# Fitting a minibinder to a thioredoxin-like protein

The surface this binder covers is built from helices, strands and the loops beside them, and it mixes hydrophobic side chains with charged ones. It belongs to thioredoxin domain-containing protein 17-like from Aculeata, and the sequence may represent a single domain.

Target sequence: MVPSMERRYVQGYEKFLEVTNLGSIQEHPDYVLFTGTKLPDTGKSWCSDCVEAEPFIEAGFADAPQDTVLLIVEVGDRAFWKDPNCPFRTDRCTRLKVLPTLVKWRTEKRLEGSILLHNWCL

Starting binder: QEEEEEEEMSEEERRRRRRIIRLIAELLFFINIVAWLIEDGNMTEEMIERAKKKAREIIKEIIKEIAQ

The predicted pose of the binder on its target:
């Protein structure tokens, strides 16, 4: 038995589609975190907001049931993400505007890093 | 006139504001994730009390930054 929640890691849009489009309802994640890809030099994401949010997100899930699944999606490098045609931005299911974005999968509920306050204060 | 004091205060104000924004982001991430877990029926009373304590700690840090 896993004493803590399950974390799954995928790299890039095609792998994200494979994991989310091929799974049955029992196999899909409960939550998805979209984050900037980690740099080989540092082992840290190029996305500083993503790095800063990691401990906050970990703290939020600290007491999650062990059958909870979080899918962590590294979206790609900075150039890929900054392209306005980035598929994570244009896909109707993701429509990402900012990194990090944490989604309660298959719902409209999401937490967006640096613009979270704009959405809640408006 | 010299604008060095305004630039210096603006820079310090920007750093303080960034610290406050980061603490607010921490609080919102934490509260929303916990709320999602509660909605799914997945938290015991002890878990909820730990979450409340953590939220209070973050709020105290925000108040400390605002009071400076």
């Amino acid at each position: 038995m896993v004493p803590s929640m399950e974390r799954r890691y995928v790299q890039g849009y095609e792998k994200f589609l494979e994991v989310t489009n091929l799974g049955s309802i029992q196999e899909h994640p409960d939550y998805v975190l979209f984050t900037g890809t980690k740099l080989p030099d540092t082992g840290k994401s190029w996305c500083s907001d993503c790095v800063e949010a990691e401990p906050f997100i970990e703290a939020g899930f600290a007491d999650a049931p062990q059958d909870t699944v979080l899918l962590i999606v590294e979206v790609g490098d900075r150039a890929f993400w900054k392209d306005p045609n980035c598929p994570f931005r244009t896909d109707r299911c993701t429509r990402l505007k900012v990194l990090p974005t944490l989604v309660k999968w298959r719902t409209e509920k999401r937490l967006e890093g640096s613009i979270l306050l704009h959405n809640w204060c408006l | 006139q010299e604008e060095e004091e305004e630039e210096e205060m603006s820079e310090e104000e920007r750093r303080r504001r960034r610290r406050i924004i980061r603490l607010i982001a921490e609080l919102l991430f934490f509260i929303n994730i916990v709320a999602w877990l509660i909605e799914d029926g997945n938290m015991t009373e002890e878990m909820i009390e730990r979450a409340k304590k953590k939220a209070r700690e973050i709020i105290k840090e925000i108040i400390k930054e605002i009071a400076q």

The binder has 68 residues and faces the target mainly with its first helix, followed by a loop and a second helix. All structures and binding effects here come from computation, and none has been measured. Each variant is built on and compared with the template, the best design up to that point. Mutations always refer to the binder.

## I24->V and W36->Q

If I introduce I24->V and W36->Q, does predicted binding go down? Yes, it drops. In the first helix, W36 spreads across the target's Y31, L102, V103, K104 and K109 through L111, while glutamine only grazes Y31, K104 and K109. Valine also lets go of target L117. Losing the broad ring is the likelier cost, though the mutations are not separated.

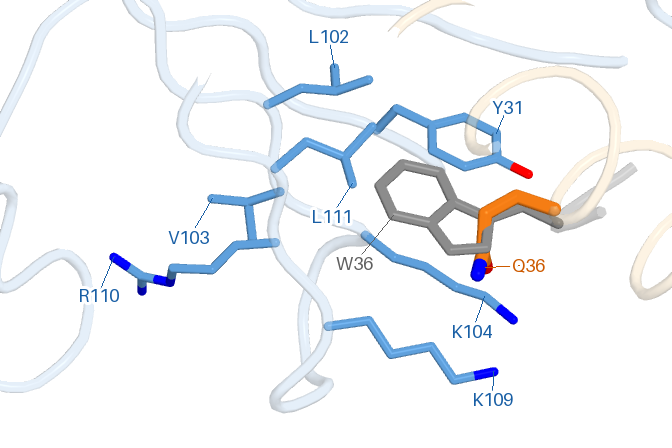
W36->Q near target Y31, L102 to K104 and K109 to L111, with the old side chain gray, the new one orange and target residues blue. Each close-up shows one of several predicted models, with close polar atoms joined by dashes; the text follows the consensus of the predictions, so the two can differ.

## R22->M and F29->D

Up, down or flat: how do R22->M and F29->D affect predicted binding? Far down, with no reliable placement of the binder. R22 had a salt bridge to target E52, and F29 lay among target A53, F56, I57, L111 and G113. Burying a carboxylate in that nonpolar site is probably costly, and the lost bridge may add to it.

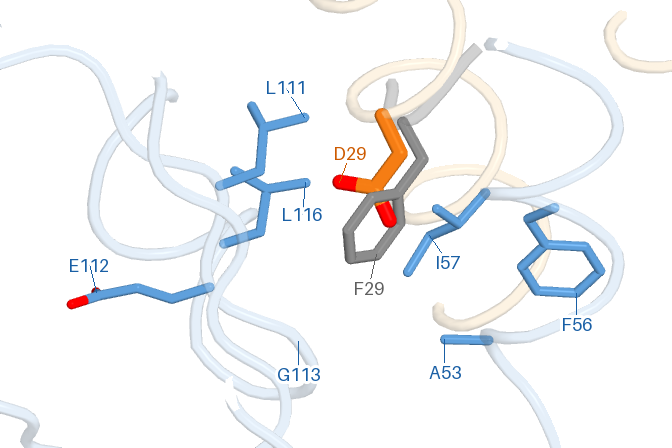
F29->D, laid onto the earlier design's pose, near target A53, F56, I57 and L111.

## L28->V and W36->I

Do L28->V and W36->I leave predicted binding unchanged? No, it falls sharply, and the binder's position becomes uncertain. L28 had rested against target L117. Both replacements are hydrophobic but smaller and branched near the backbone, which suggests that reach and shape matter here.

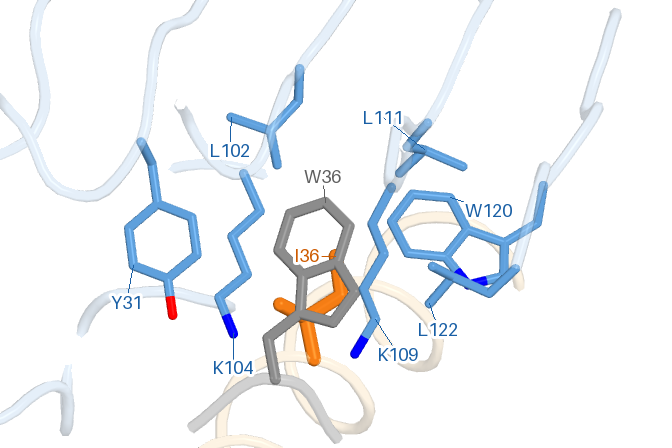
W36->I near target Y31, L102, K104, K109 and L111.

## I21->R

Is I21->R something I'd regret ordering? No, it improves predicted binding. Position 21, in the first helix, trades target L117 for W120, and nearby F29 shifts from target L111 toward L116 and L117. Arginine's long, flat-tipped side chain can lie against an aromatic ring, which may explain the gain. This variant becomes the template.

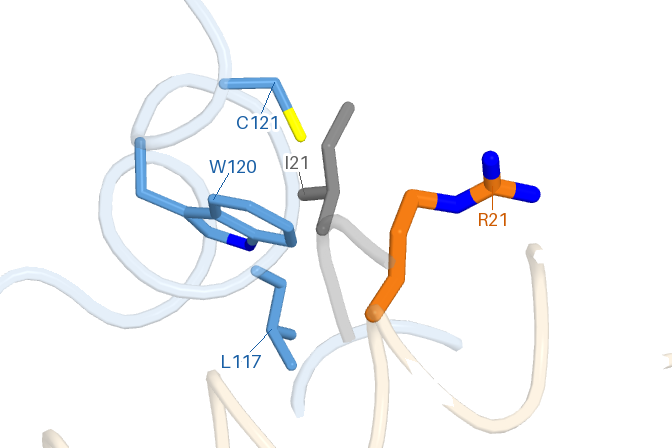
I21->R near target L117, W120 and C121.

## I33->V

So if I introduce I33->V, does computed binding go down? Yes, steeply, and no trustworthy complex emerges. Midway along the interface, I33 fits among target I57, G60, F61 and L102. Valine is just one carbon smaller, so this pocket seems to need close filling.

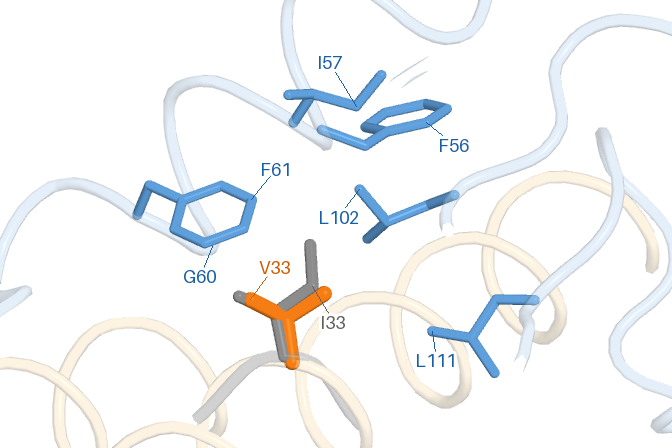
I33->V near target I57, G60, F61 and L102.

## N42->K and M47->Q

Which way do N42->K and M47->Q move predicted binding, if at all? Up, by a lot. In the binder's loop, N42 only brushed target P65, whereas lysine lies against P65 and T68 and hydrogen-bonds to T68. In the second helix, glutamine settles against target D63, which methionine hardly reached. Long polar side chains plausibly suit this target loop, though neither mutation can take sole credit. Both enter the template.

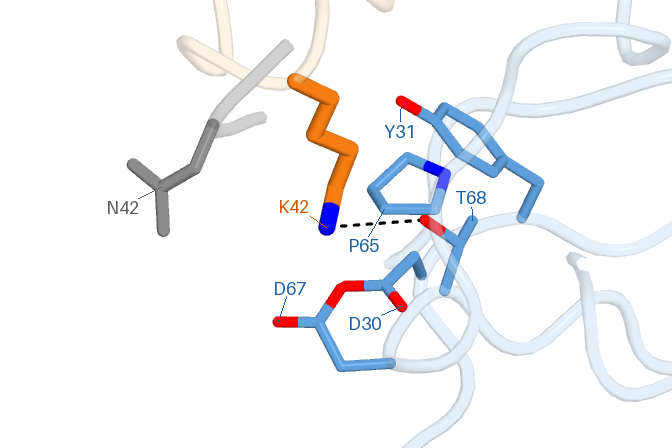
N42->K near target P65, D67 and T68.

## L28->Q and I58->M

Do L28->Q and I58->M leave modelled binding as it is? No, it goes down. In this template L28 leans on target W120, and glutamine gives that up. Position 58, in the second helix, has no lasting target contact either way, so the lost leucine is the more visible suspect.

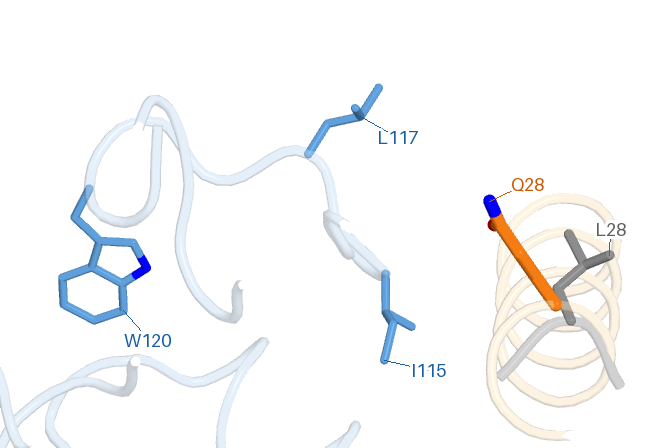
L28->Q near target I115, L117 and W120.

## R22->I and W36->L

Would I regret ordering R22->I with W36->L? Probably; predicted binding gets much worse, and the binder has no dependable placement. R22 had been lying against target F56. Leucine probably cannot span the strand surface that W36 covers, although the change at 22 may contribute.

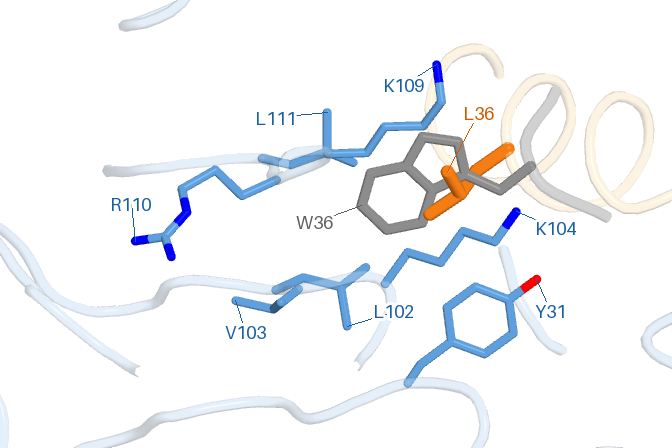
W36->L near target Y31, L102 to K104 and K109 to L111.

## I33->A

If I introduce I33->A, does predicted binding go down? Yes, it drops a long way. Alanine still meets target G60 and F61 but loses I57 and L102. As with valine, an underfilled pocket is the likely reason.

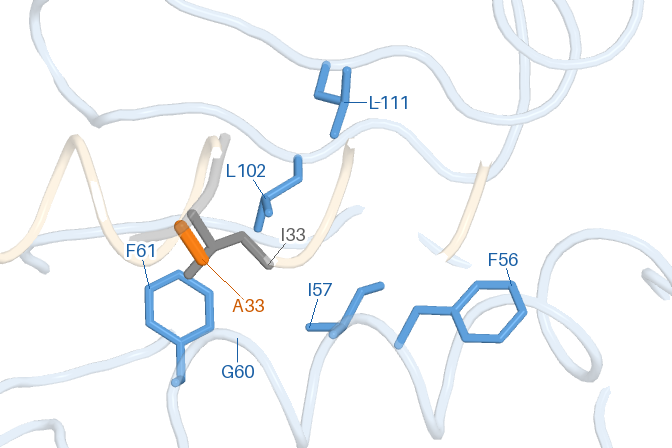
I33->A near target I57, G60, F61 and L102.

## L28->D and F30->L

Up, down or flat: what do L28->D and F30->L do to computed binding? Down. Aspartate abandons target W120. F30 had covered target A59 and G60, and leucine only skims G60. Such small target residues leave a flat patch that a ring may cover better, but either mutation could be responsible.

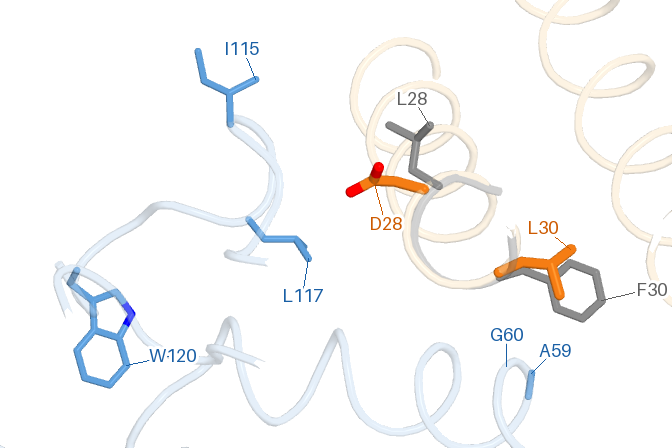
F30->L and L28->D near target A59, G60, I115, L117 and W120.

## A25->M and E26->G

Do A25->M and E26->G leave predicted binding unchanged? No, it goes up. Both original first-helix residues touched target F56. Methionine now reaches target D49, A53, G113 and L117, while glycine keeps only a faint touch on F56. Binder R21 also gains a salt bridge to target D49. Filling space may help, as may removing a negative charge near the target's acidic helix. Both mutations join the template.

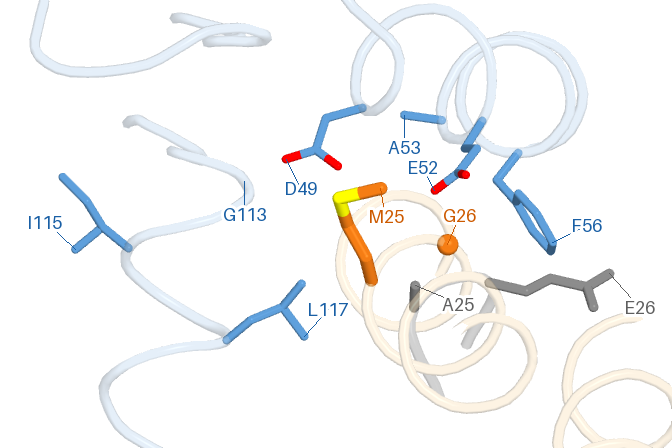
A25->M and E26->G near target D49, E52, A53, F56, G113 and L117.

## K42->R

Is K42->R an order I'd regret? Not really; predicted binding is about the same. Arginine keeps the contact with target P65 and adds a salt bridge to D67. Water competes for charges at an interface's edge, which may be why this brings no clear gain. The template keeps lysine.

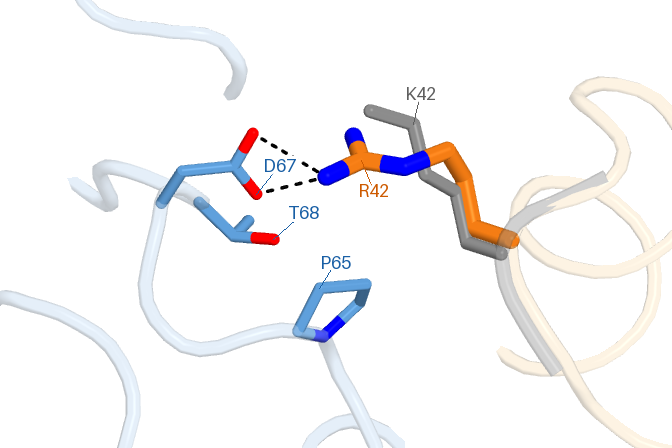
K42->R near target P65, D67 and T68.

## M25->F and L27->Y

So if I introduce M25->F and L27->Y, does modelled binding go down? No, it holds roughly steady. Phenylalanine keeps methionine's partners and adds target P100, while position 27 stays at the fringe of target F56. Position 25 appears to accept either large hydrophobic side chain. The template is unchanged.

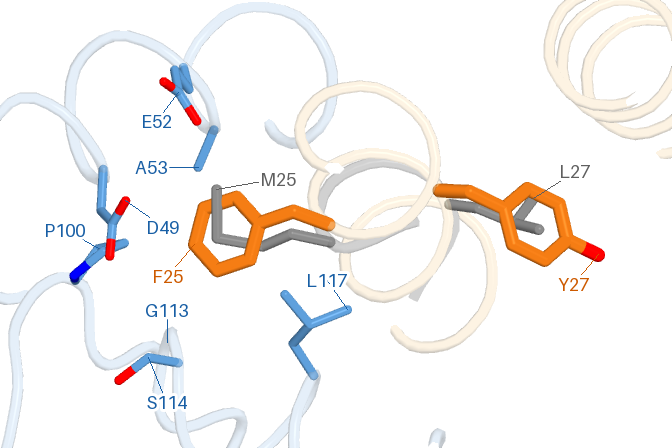
M25->F and L27->Y near target D49, A53, P100, G113 and L117.

## L23->F and D40->N

Up, down or flat: how do L23->F and D40->N affect predicted binding? Down. Phenylalanine makes fuller contact with target F56. Near the end of the first helix, D40's salt bridge to target K104 gives way to hydrogen bonds with Y31 and K104. The lost charge may be the cost, even though binder E39 now pairs with K104, but the bulkier residue at 23 cannot be ruled out.

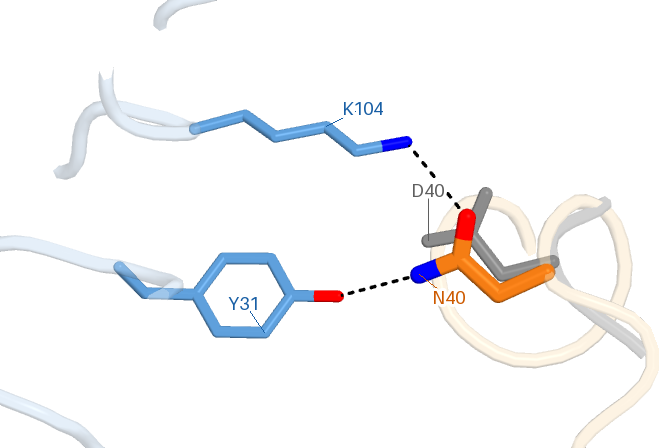
D40->N near target Y31 and K104.

## R50->Y and K54->I

Do R50->Y and K54->I leave computed binding unchanged? Yes, more or less. The second helix loses R50's salt bridge to target D63 and K54's light touch on A59, and neither replacement holds on to the target. These contacts seem dispensable, but the template stays as it is.

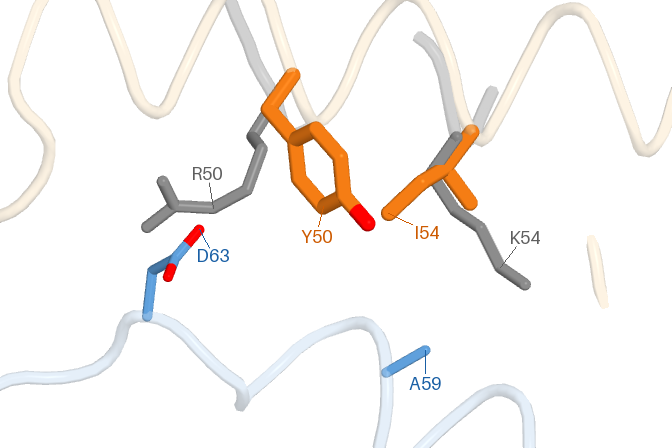
R50->Y and K54->I near target A59 and D63.

## F29->N and I33->K

Would I regret ordering F29->N with I33->K? Probably; predicted binding is far worse, with no credible docked arrangement. F29 had been nestled among target A53, I57, P100, L111 and G113, next to the pocket for I33. An amide and a charge would likely shed water there without finding polar partners.

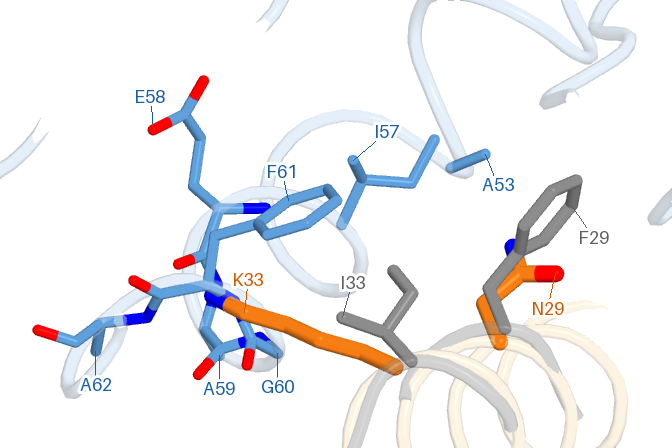
F29->N and I33->K, laid onto the earlier design's pose, near target A53, I57, G60 and F61.

## F29->M and I33->F

If I introduce F29->M and I33->F, does predicted binding go down? Yes, heavily. Methionine retains only target P100 and L111, and the ring at 33 gains Y31 but loses I57. Neither position now touches I57, suggesting that hydrophobic character cannot make up for a different shape.

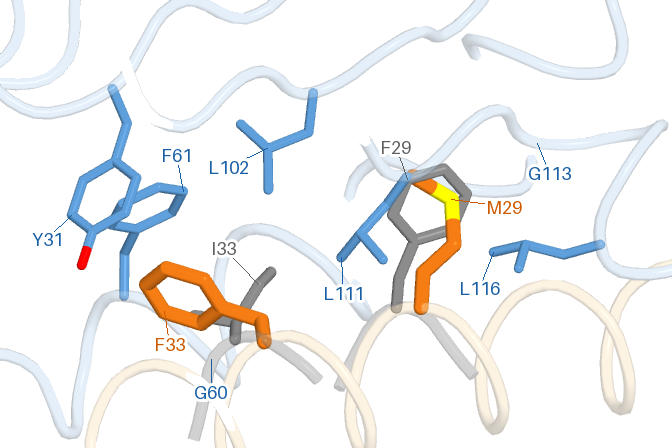
F29->M and I33->F near target Y31, G60, F61, L102, L111 and G113.

## L37->Y

Does L37->Y send predicted binding up, down or nowhere? Down. One helical turn beyond I33, leucine meets target A64. Tyrosine adds Y31, F61 and P65, while neighbouring W36 loses target V103. The larger ring may crowd the tryptophan, but the contacts alone do not settle the cause.

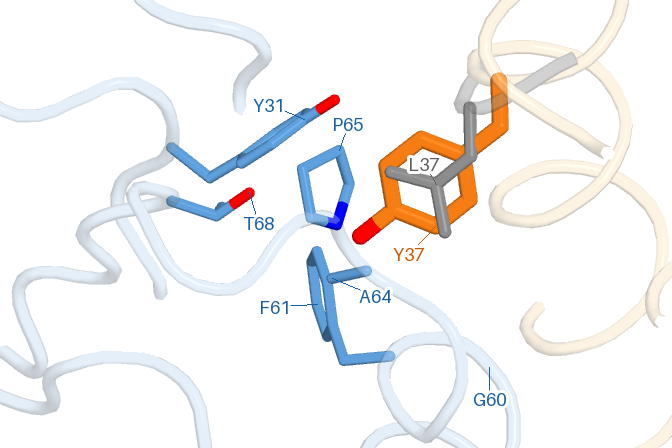
L37->Y near target Y31, F61, A64 and P65.

## What this target asks of a binder

The best design carries I21->R, A25->M, E26->G, N42->K and M47->Q. It is predicted to bind far better than the start, with a confidently modelled interface.

Final binder: QEEEEEEEMSEEERRRRRRIRRLIMGLLFFINIVAWLIEDGKMTEEQIERAKKKAREIIKEIIKEIAQ

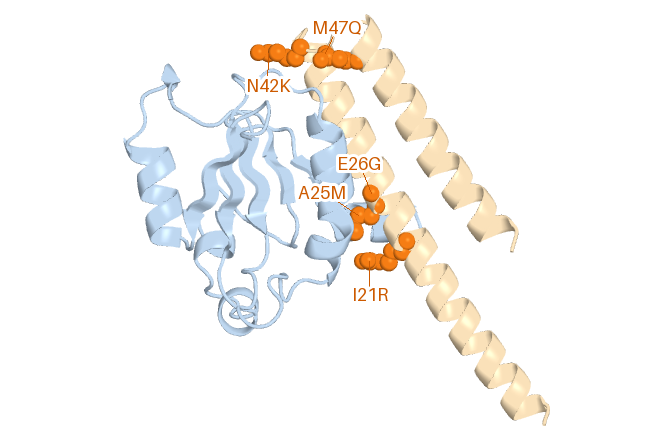
The final complex, with the target pale blue, the binder pale orange and side chains that differ from the start as orange spheres.

The predictions favor a closely fitted hydrophobic stripe along the binder's first helix. The clearest preference is isoleucine at 33, against target I57, G60, F61 and L102. Paired mutations also point to phenylalanine at 29 and tryptophan at 36, the latter spanning the target's strands. Beside these, the models favor methionine or phenylalanine at 25, tested with glycine at 26, and leucine over tyrosine at 37. More tentatively, they support keeping L28 and F30.

Around that stripe, the predictions favor long polar side chains: arginine at 21, lysine or arginine at 42 beside target P65, and glutamine at 47 against target D63. Aspartate at 40, opposite target K104, looks worth keeping, while 27, 50 and 54 appear tolerant.

The computed results argue against shrinking or reshaping the residues at 29, 33 and 36, and against putting polar groups there. They also caution against assuming that an extra contact or salt bridge will improve predicted binding.